Interviewer: The target is a NIL domain-containing protein from Turneriella parva: MRCRVVKTLRLNVPAERVKEPFMYRMVTGYNLQPNIIEANLGPDRCGSMVVEVSGRPHDIESGILFLREADIEVEEI

The starting binder is an antibody Fv: VH: EVQLQQSGAELVRPGALVKLSCKASGFTITNFKMHWVKQRPEQGLELIGWINAFLGGTIYDPKFQDKASITADTSSNTAYLQLSSLTSEDTAVYYCARENEDGIDYWGQGTTLTVSS VL: DIKMTQSPSSMSASLGESVTITCKASRDIQNELSWYQQKPWKSPKTLIYYADNLEDGVPSRFSGSGSGQDYSLTISSLESDDTATYYCLQELTVSFTFGSGTKLELK

This is the structural model for those sequences.
Amino acid sequence: MRCRVVKTLRLNVPAERVKEPFMYRMVTGYNLQPNIIEANLGPDRCGSMVVEVSGRPHDIESGILFLREADIEVEEI
Amino acid sequence: EVQLQQSGAELVRPGALVKLSCKASGFTITNFKMHWVKQRPEQGLELIGWINAFLGGTIYDPKFQDKASITADTSSNTAYLQLSSLTSEDTAVYYCARENEDGIDYWGQGTTLTVSS
Amino acid sequence: DIKMTQSPSSMSASLGESVTITCKASRDIQNELSWYQQKPWKSPKTLIYYADNLEDGVPSRFSGSGSGQDYSLTISSLESDDTATYYCLQELTVSFTFGSGTKLELK
Repeated sequence: MRCRVVKTLRLNVPAERVKEPFMYRMVTGYNLQPNIIEANLGPDRCGSMVVEVSGRPHDIESGILFLREADIEVEEI
Repeated sequence: EVQLQQSGAELVRPGALVKLSCKASGFTITNFKMHWVKQRPEQGLELIGWINAFLGGTIYDPKFQDKASITADTSSNTAYLQLSSLTSEDTAVYYCARENEDGIDYWGQGTTLTVSS
Repeated sequence: DIKMTQSPSSMSASLGESVTITCKASRDIQNELSWYQQKPWKSPKTLIYYADNLEDGVPSRFSGSGSGQDYSLTISSLESDDTATYYCLQELTVSFTFGSGTKLELK
């Protein structure tokens, strides 16, 4: 059985992106299993989220690159 | 039956641009990463890059960042590799390959590109 | 980038023998390594994924082993059909890196 790695990410989603289904895209596009730990919609309608993602290392890396290209701030914590 | 059918051999001049295709059957490319791999005569295999066909995201090996452009057309179930500013160093066989959850599991038959003056 | 050092570059062996091909990564790649067979004028074929998992339809005389930085492909009971070039591939990072290949010829 392949061992999946886990990384915890903090995401800051700009207001213009908050309606996009990027958790769905992480699952379907990068074979990742997200587990939402915290999620908040801020006063400026910006979103913040703490998510554990599990998967193959390069899938996590590529998922992070995808989020950053979509102007989502991603911090590995 | 899973199959990757690549476009036919190309003979082109230096400085030209070429677009190679990789048509998938037996699966939908939106569910997979599609890789392009280069093999020069009597040389090993080199990753060019890959595309997440569902989202359009691409990754390029640094050596190919200014050489290659990878795209996909989900309506035709086809991945593409565009190579620009061709030189004799681009003479090679180019493979497309599918990556599933476990790794690369299917390869196309290869397309021979010859860059000749 | 992760460097893959594959050895030997070529070898000759007799029918029925066992041979081992090795790949060493420049850092721990966490079993994210696969092995491919390429016969002359043909596309590569996947043999092994995740270090030691046999791809469907591949004979069980092929086996993979290793962990960390050091990985091996072993072919037992060599057959003439095993004449090919073998490559390892690290899949840890988004920029996959192939080993340089091992040409295997049957005497």

Where do they meet?

Designer: Structures and outcomes here are model predictions, so experiments might show something different. Numbering runs sequentially along each chain. Acidic binder residues pair with the target's Arg2 and Arg56, while light-chain CDR3 lies against the helix that starts at target Pro57 and His58. Heavy-chain CDR2 covers a helical patch around target Gly29, Tyr30 and Phe66.

Interviewer: With light-chain tyrosine 49 to leucine, tyrosine 50 to glutamate and threonine 93 to proline, is predicted binding stronger or weaker?

Designer: Much weaker, so the start remains the working design. Light-chain Tyr50 originally rests on target Arg2, while framework Tyr49 and CDR3 Thr93 only graze the target. The variant cannot be placed reliably, leaving the cause unresolved.

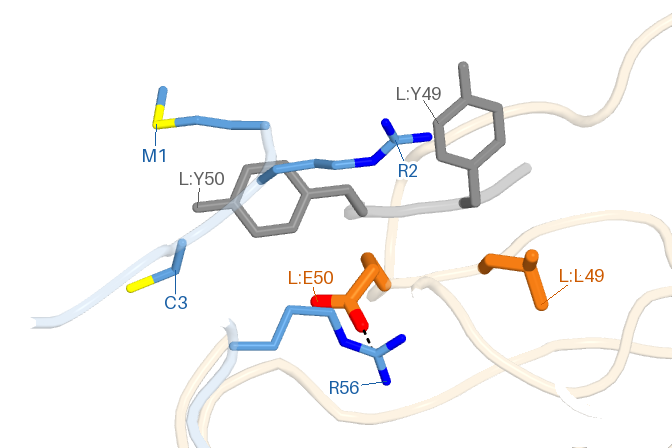
Light-chain tyrosine 50 to glutamate and tyrosine 49 to leucine, with old side chains gray, new ones orange, and target Met1, Arg2, Cys3 and Arg56 blue. The close-ups each come from a single predicted structure, whose polar contacts are dashed; only those that persist from model to model count as bonds in the text.

Interviewer: Is heavy-chain asparagine 52 to tyrosine, with light-chain tyrosine 50 to serine and threonine 93 to glutamine, likely to hurt?

Designer: Yes, it likely hurts badly, and no dependable complex emerges. Heavy-chain Asn52 normally hydrogen-bonds to the target's Gly29 backbone. A large ring may not fit there, though removing the light-chain ring from target Arg2 could also matter.

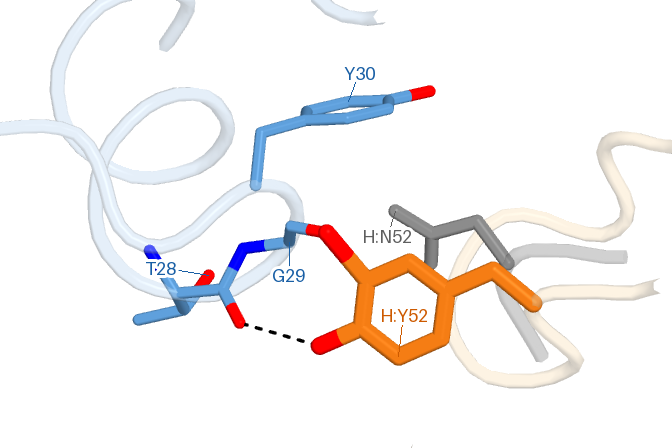
Heavy-chain asparagine 52 to tyrosine, beside target Thr28, Gly29 and Tyr30.

Interviewer: True or false: heavy-chain leucine 55 to phenylalanine with light-chain phenylalanine 96 to tyrosine loosens predicted binding.

Designer: True, it loosens. Light-chain Tyr96 adds a hydrogen bond to target His58, but heavy-chain Phe55 loses leucine's contact with target Phe66. The branched leucine may fit that patch better than a flat ring.

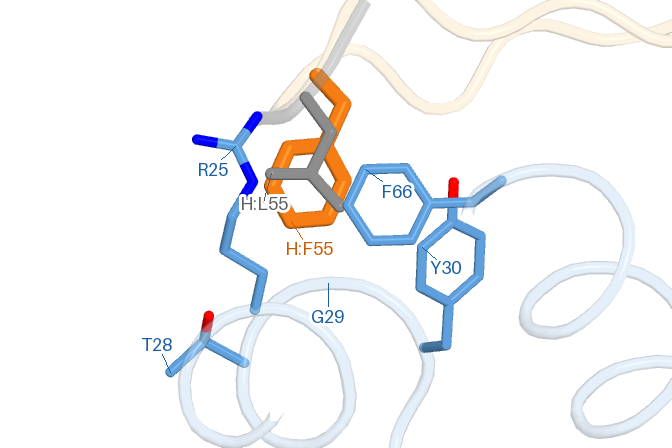
Heavy-chain leucine 55 to phenylalanine, with target Arg25, Gly29, Tyr30 and Phe66.

Interviewer: Does heavy-chain glutamate 101 to proline reduce binding?

Designer: No, predicted binding holds. This CDR3 glutamate only skims the target, whereas proline sits against target Asn31 and makes a backbone hydrogen bond to Arg56. Those contacts bring no clear gain, and the working design stays unchanged.

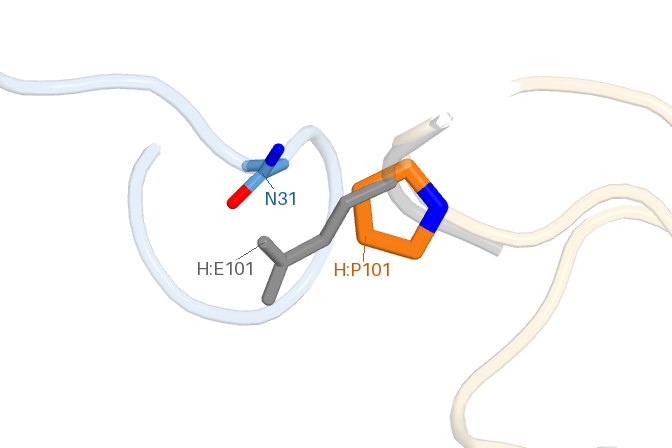
Heavy-chain glutamate 101 to proline, beside target Asn31.

Interviewer: Would heavy-chain glutamate 99 to serine, with light-chain glutamate 32 to tryptophan and valine 94 to leucine, make a stronger or weaker binder?

Designer: A far weaker one is predicted, with no trustworthy bound arrangement. Both glutamates ordinarily form salt bridges with target Arg56, and light-chain Glu32 also pairs with Arg2. Losing those charges is a plausible cause, but light-chain Val94 lies against the target helix, where leucine might crowd.

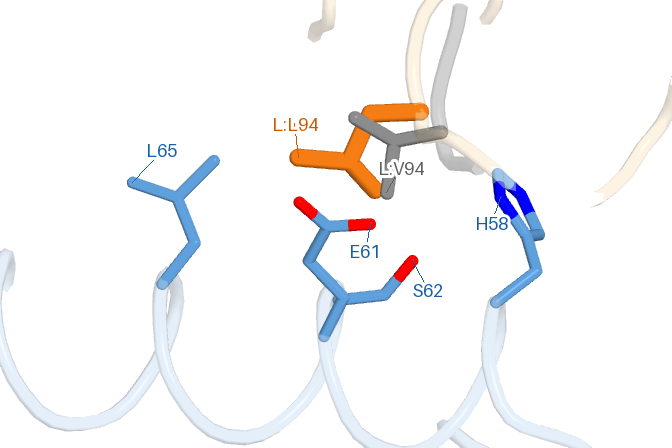
Light-chain valine 94 to leucine, with target His58, Glu61, Ser62 and Leu65.

Interviewer: Are heavy-chain tryptophan 50 to valine and phenylalanine 54 to arginine likely to hurt?

Designer: No, the predicted interaction stays about the same. Heavy-chain Val50 falls short of target Ser62, and Arg54 keeps target Thr28 but loses Tyr24. Neither ring seems essential here, though neither substitution is kept.

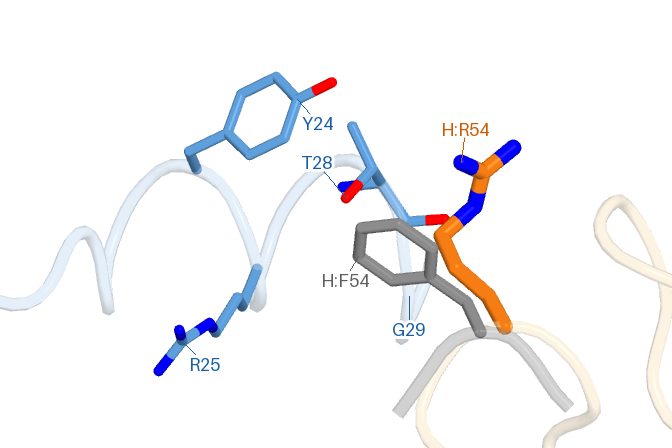
Heavy-chain phenylalanine 54 to arginine, near target Tyr24 and Thr28.

Interviewer: True or false: the variant with heavy-chain asparagine 52 to aspartate and asparagine 100 to proline binds less tightly.

Designer: True, far less tightly in the prediction, which settles on no reliable complex. Aspartate may put an unwelcome charge beside the target's Gly29 backbone. Heavy-chain Asn100 hardly reaches target Arg56, but proline could distort its CDR3 loop.

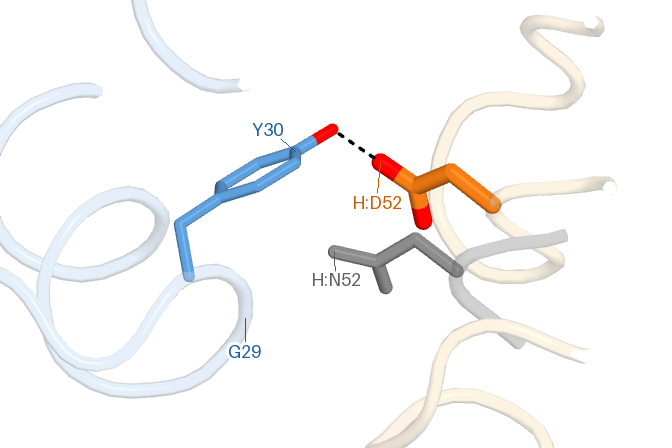
Heavy-chain asparagine 52 to aspartate, beside target Gly29 and Tyr30.

Interviewer: Does heavy-chain glycine 103 to leucine reduce binding?

Designer: No, it increases predicted binding and enters the working design. Like glycine, leucine only brushes target Arg56. However, neighbouring heavy-chain Asp102 gains a salt bridge to target Arg2 and a backbone hydrogen bond to Arg56, and heavy-chain Glu99 no longer sits close to the like-charged target Asp59. Replacing a flexible glycine may steady CDR3 in a useful shape.

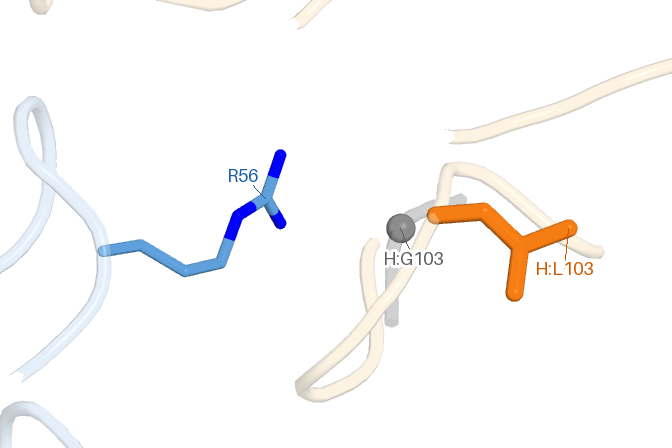
Heavy-chain glycine 103 to leucine, near target Arg56.

Interviewer: With heavy-chain lysine 33 to histidine and glutamate 99 to aspartate, plus light-chain tyrosine 50 to leucine, do you expect stronger or weaker binding?

Designer: I expect weaker. Heavy-chain His33 trades a salt bridge with target Asp59 for contacts with Gly29 and Tyr30. The shorter heavy-chain Asp99 loses target Arg56 and His58. Light-chain Leu50 keeps target Arg2 but gives up Met1 and a hydrogen bond to the Cys3 backbone. Any of these losses could contribute.

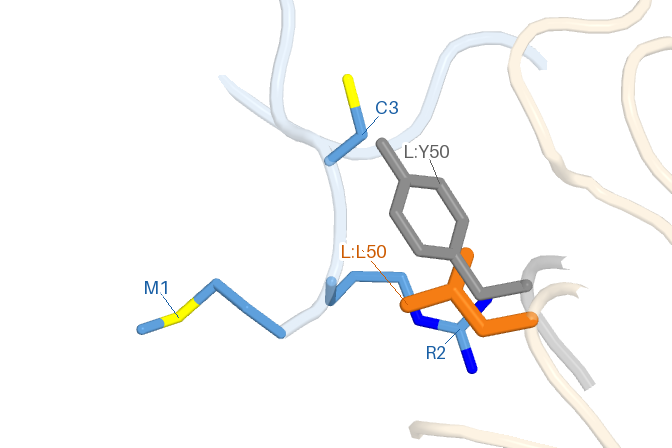
Light-chain tyrosine 50 to leucine, with target Met1, Arg2 and Cys3.

Interviewer: Could you say whether heavy-chain tryptophan 50 to serine with leucine 55 to glutamine is likely to hurt?

Designer: Yes, it likely does. Serine loses target Ser62, and glutamine retains Arg25 without reaching Gly29, Tyr30 or Phe66. Heavy-chain Ile59 picks up target Leu65, to no net benefit. Since an earlier variant tolerates losing the tryptophan, I suspect the missing leucine.

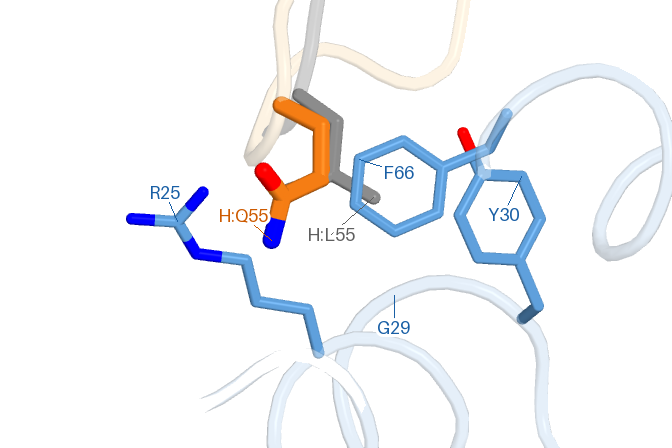
Heavy-chain leucine 55 to glutamine, with target Arg25, Gly29, Tyr30 and Phe66.

Interviewer: True or false: heavy-chain lysine 33 to histidine with glycine 57 to histidine weakens binding.

Designer: False; predicted binding tightens, and both join the working design. Where glycine makes no lasting contact, heavy-chain His57 hydrogen-bonds to target Tyr30 and Glu69 and lies against Tyr30, Leu65 and Phe66. Its polar ring seems suited to that mixed surface. In heavy-chain CDR1, His33 again exchanges the salt bridge for a bond to the target's Gly29 backbone and contact with Tyr30, so the credit cannot be divided.

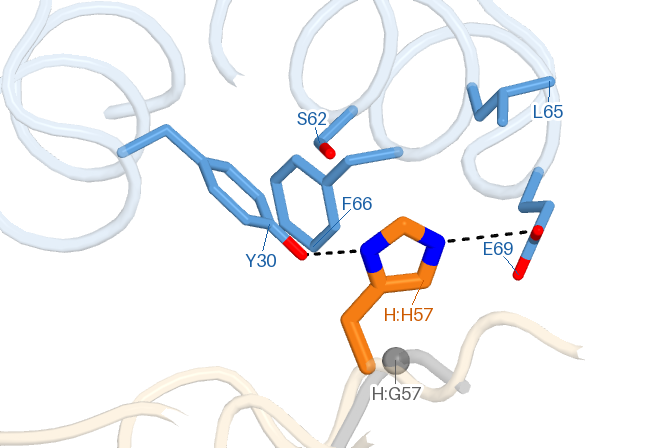
Heavy-chain glycine 57 to histidine, with target Tyr30, Leu65, Phe66 and Glu69.

Interviewer: Does heavy-chain asparagine 100 to isoleucine reduce binding?

Designer: Yes, predicted binding falls. A marginal contact with target Arg56 disappears, while heavy-chain Asp102 gains packing against target Arg2. The contacts do not explain the decline.

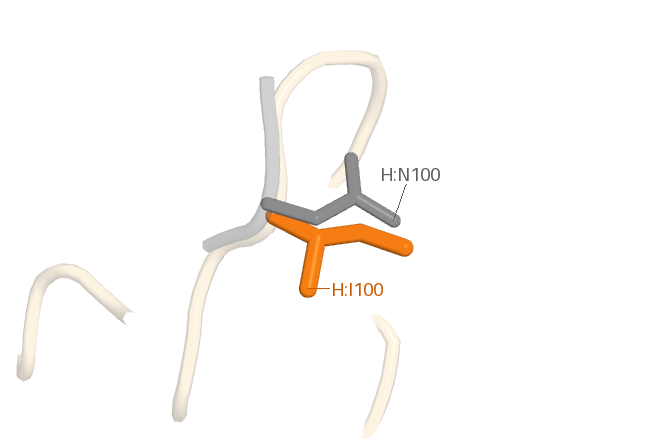
Heavy-chain asparagine 100 to isoleucine, with no target residue near enough to draw.

Interviewer: Would heavy-chain glutamate 99 to tyrosine give a stronger or weaker binder?

Designer: Neither; the prediction is comparable, and glutamate stays. Tyrosine replaces the salt bridge to target Arg56 with a hydrogen bond and loses His58, while heavy-chain Trp50 loses its packing. Reaching the arginine with a polar group may matter more here than carrying a charge.

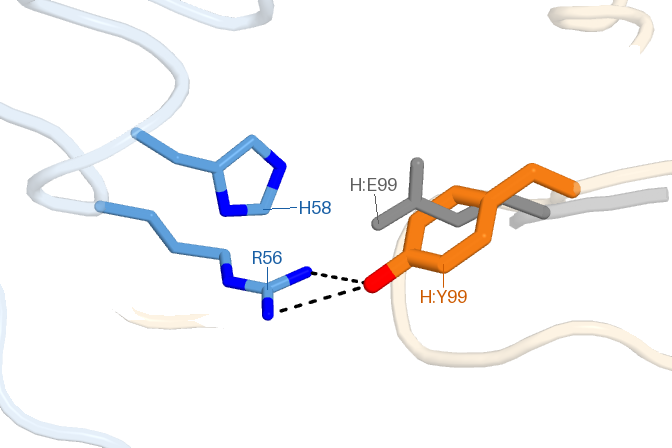
Heavy-chain glutamate 99 to tyrosine, beside target Arg56 and His58.

Interviewer: Is heavy-chain phenylalanine 54 to leucine, with light-chain asparagine 31 to aspartate and asparagine 53 to glutamate, likely to hurt?

Designer: No, modelled binding is about the same, and none is carried forward. Leucine keeps target Thr28 but loses Tyr24 and Gly29. Neither light-chain asparagine engages the target steadily; Asp31 does not either, while Glu53 gains a hydrogen bond to the target's Met1 backbone.

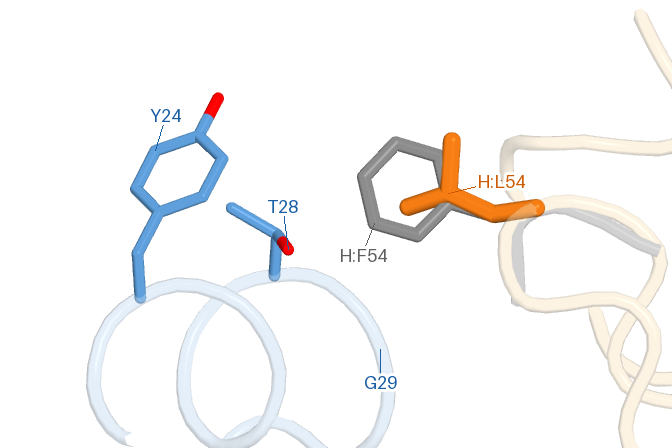
Heavy-chain phenylalanine 54 to leucine, with target Tyr24, Thr28 and Gly29.

Interviewer: True or false: light-chain threonine 93 to tryptophan binds less tightly than the working design.

Designer: True, as predicted. Either side chain only grazes target His58 and Glu61, but heavy-chain Glu99 loses its hydrogen bond to that histidine. The added bulk may disturb the site indirectly.

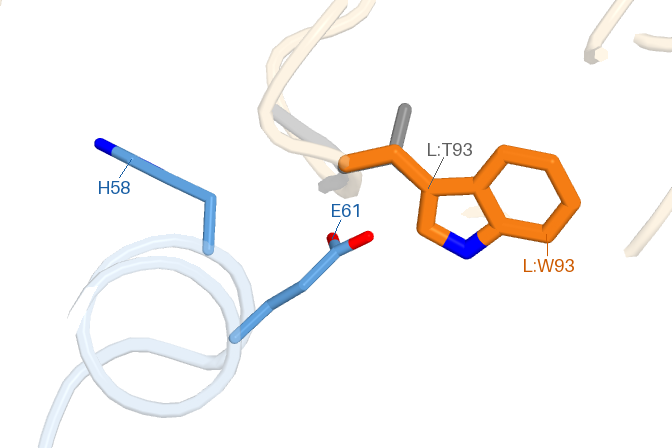
Light-chain threonine 93 to tryptophan, near target His58 and Glu61.

Interviewer: Do heavy-chain asparagine 52 to glycine, leucine 55 to threonine and isoleucine 59 to leucine reduce binding?

Designer: Yes, computed binding drops. Glycine gives up target Gly29 and Tyr30. Threonine hydrogen-bonds to target Tyr30 and keeps Phe66, but loses Arg25 and Gly29. Heavy-chain Leu59 adds target Leu65, apparently too little to offset the thinner coverage nearby.

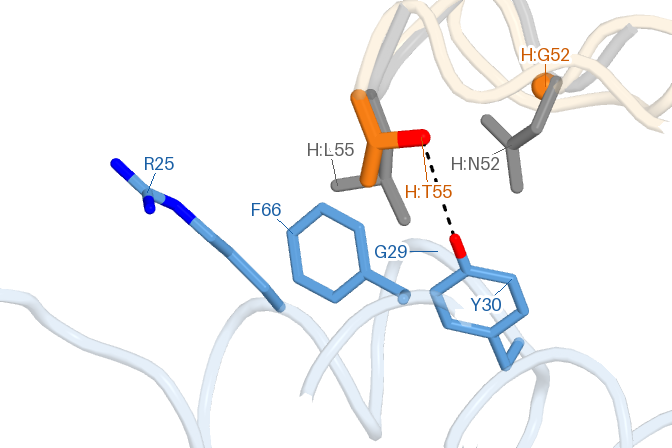
Heavy-chain leucine 55 to threonine and asparagine 52 to glycine, with target Arg25, Gly29, Tyr30 and Phe66.

Interviewer: With heavy-chain asparagine 52 to valine and glutamate 101 to proline, plus light-chain leucine 92 to tyrosine, is the binder stronger or weaker?

Designer: It is predicted to be stronger, and all three are kept. Valine rests on target Gly29 and Tyr30 without asparagine's hydrogen bond. Proline adds target Asn31 and preserves the backbone bond to Arg56. Tyrosine, like leucine, lies against target Pro57 and bonds backbone to backbone with His58. Elsewhere, packing shifts away from target Tyr30 toward Pro57 and His58. The proline is neutral alone in the starting design, and no variant isolates the source of this gain.

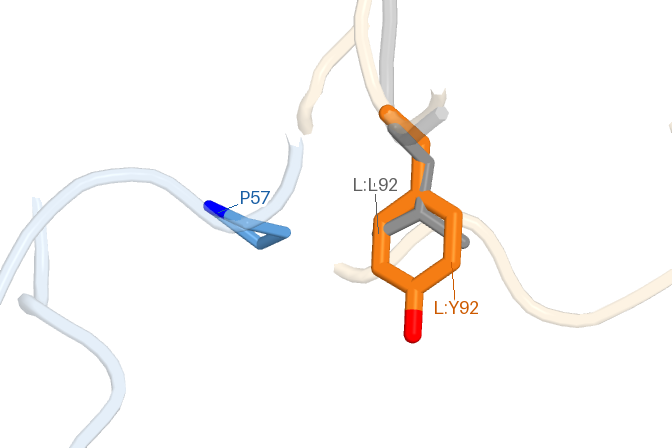
Light-chain leucine 92 to tyrosine, beside target Pro57.

Interviewer: Which design comes out best overall?

Designer: That one, with a confidently modelled interface and far better predicted binding than the start. It carries heavy-chain His33, Val52, His57, Pro101 and Leu103, plus light-chain Tyr92: VH: EVQLQQSGAELVRPGALVKLSCKASGFTITNFHMHWVKQRPEQGLELIGWIVAFLGHTIYDPKFQDKASITADTSSNTAYLQLSSLTSEDTAVYYCARENPDLIDYWGQGTTLTVSS VL: DIKMTQSPSSMSASLGESVTITCKASRDIQNELSWYQQKPWKSPKTLIYYADNLEDGVPSRFSGSGSGQDYSLTISSLESDDTATYYCLQEYTVSFTFGSGTKLELK

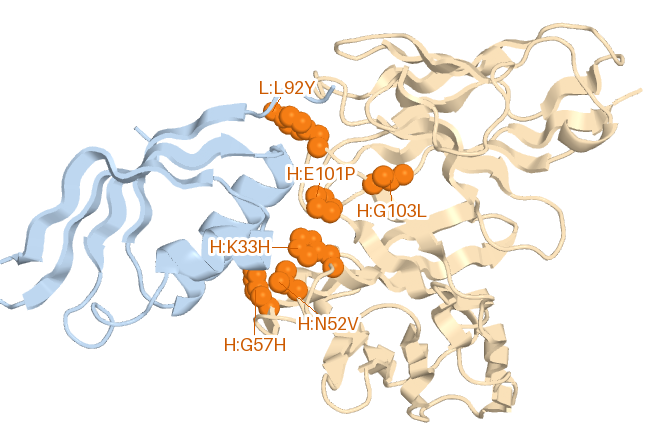
The final complex, with the target pale blue, the binder pale orange and side chains that differ from the start as orange spheres.

Interviewer: What does this target want from a binder?

Designer: The predictions favor acidic partners for target Arg2 and Arg56, supplied by light-chain Glu32 and Glu91 and heavy-chain Glu99 and Asp102, though tyrosine can serve at heavy-chain 99. Leucine at heavy-chain 103 appears to support this network indirectly. Light-chain Tyr50 offers a ring and a hydrogen bond to the target's N-terminus, while light-chain Tyr92, Val94 and Phe96 cover the helix around target His58.

Around target Gly29, Tyr30 and Phe66, they favor a compact side chain at heavy-chain 52, leucine at 55, and histidines together at 33 and 57. Heavy-chain 54 seems more forgiving.

They disfavor isoleucine at heavy-chain 100 and tryptophan at light-chain 93, even though both positions scarcely meet the target. Less certainly, because the substitutions come in groups, they argue against shortening heavy-chain Glu99, replacing light-chain Tyr50 or heavy-chain Leu55, and putting tyrosine, aspartate or glycine at heavy-chain 52.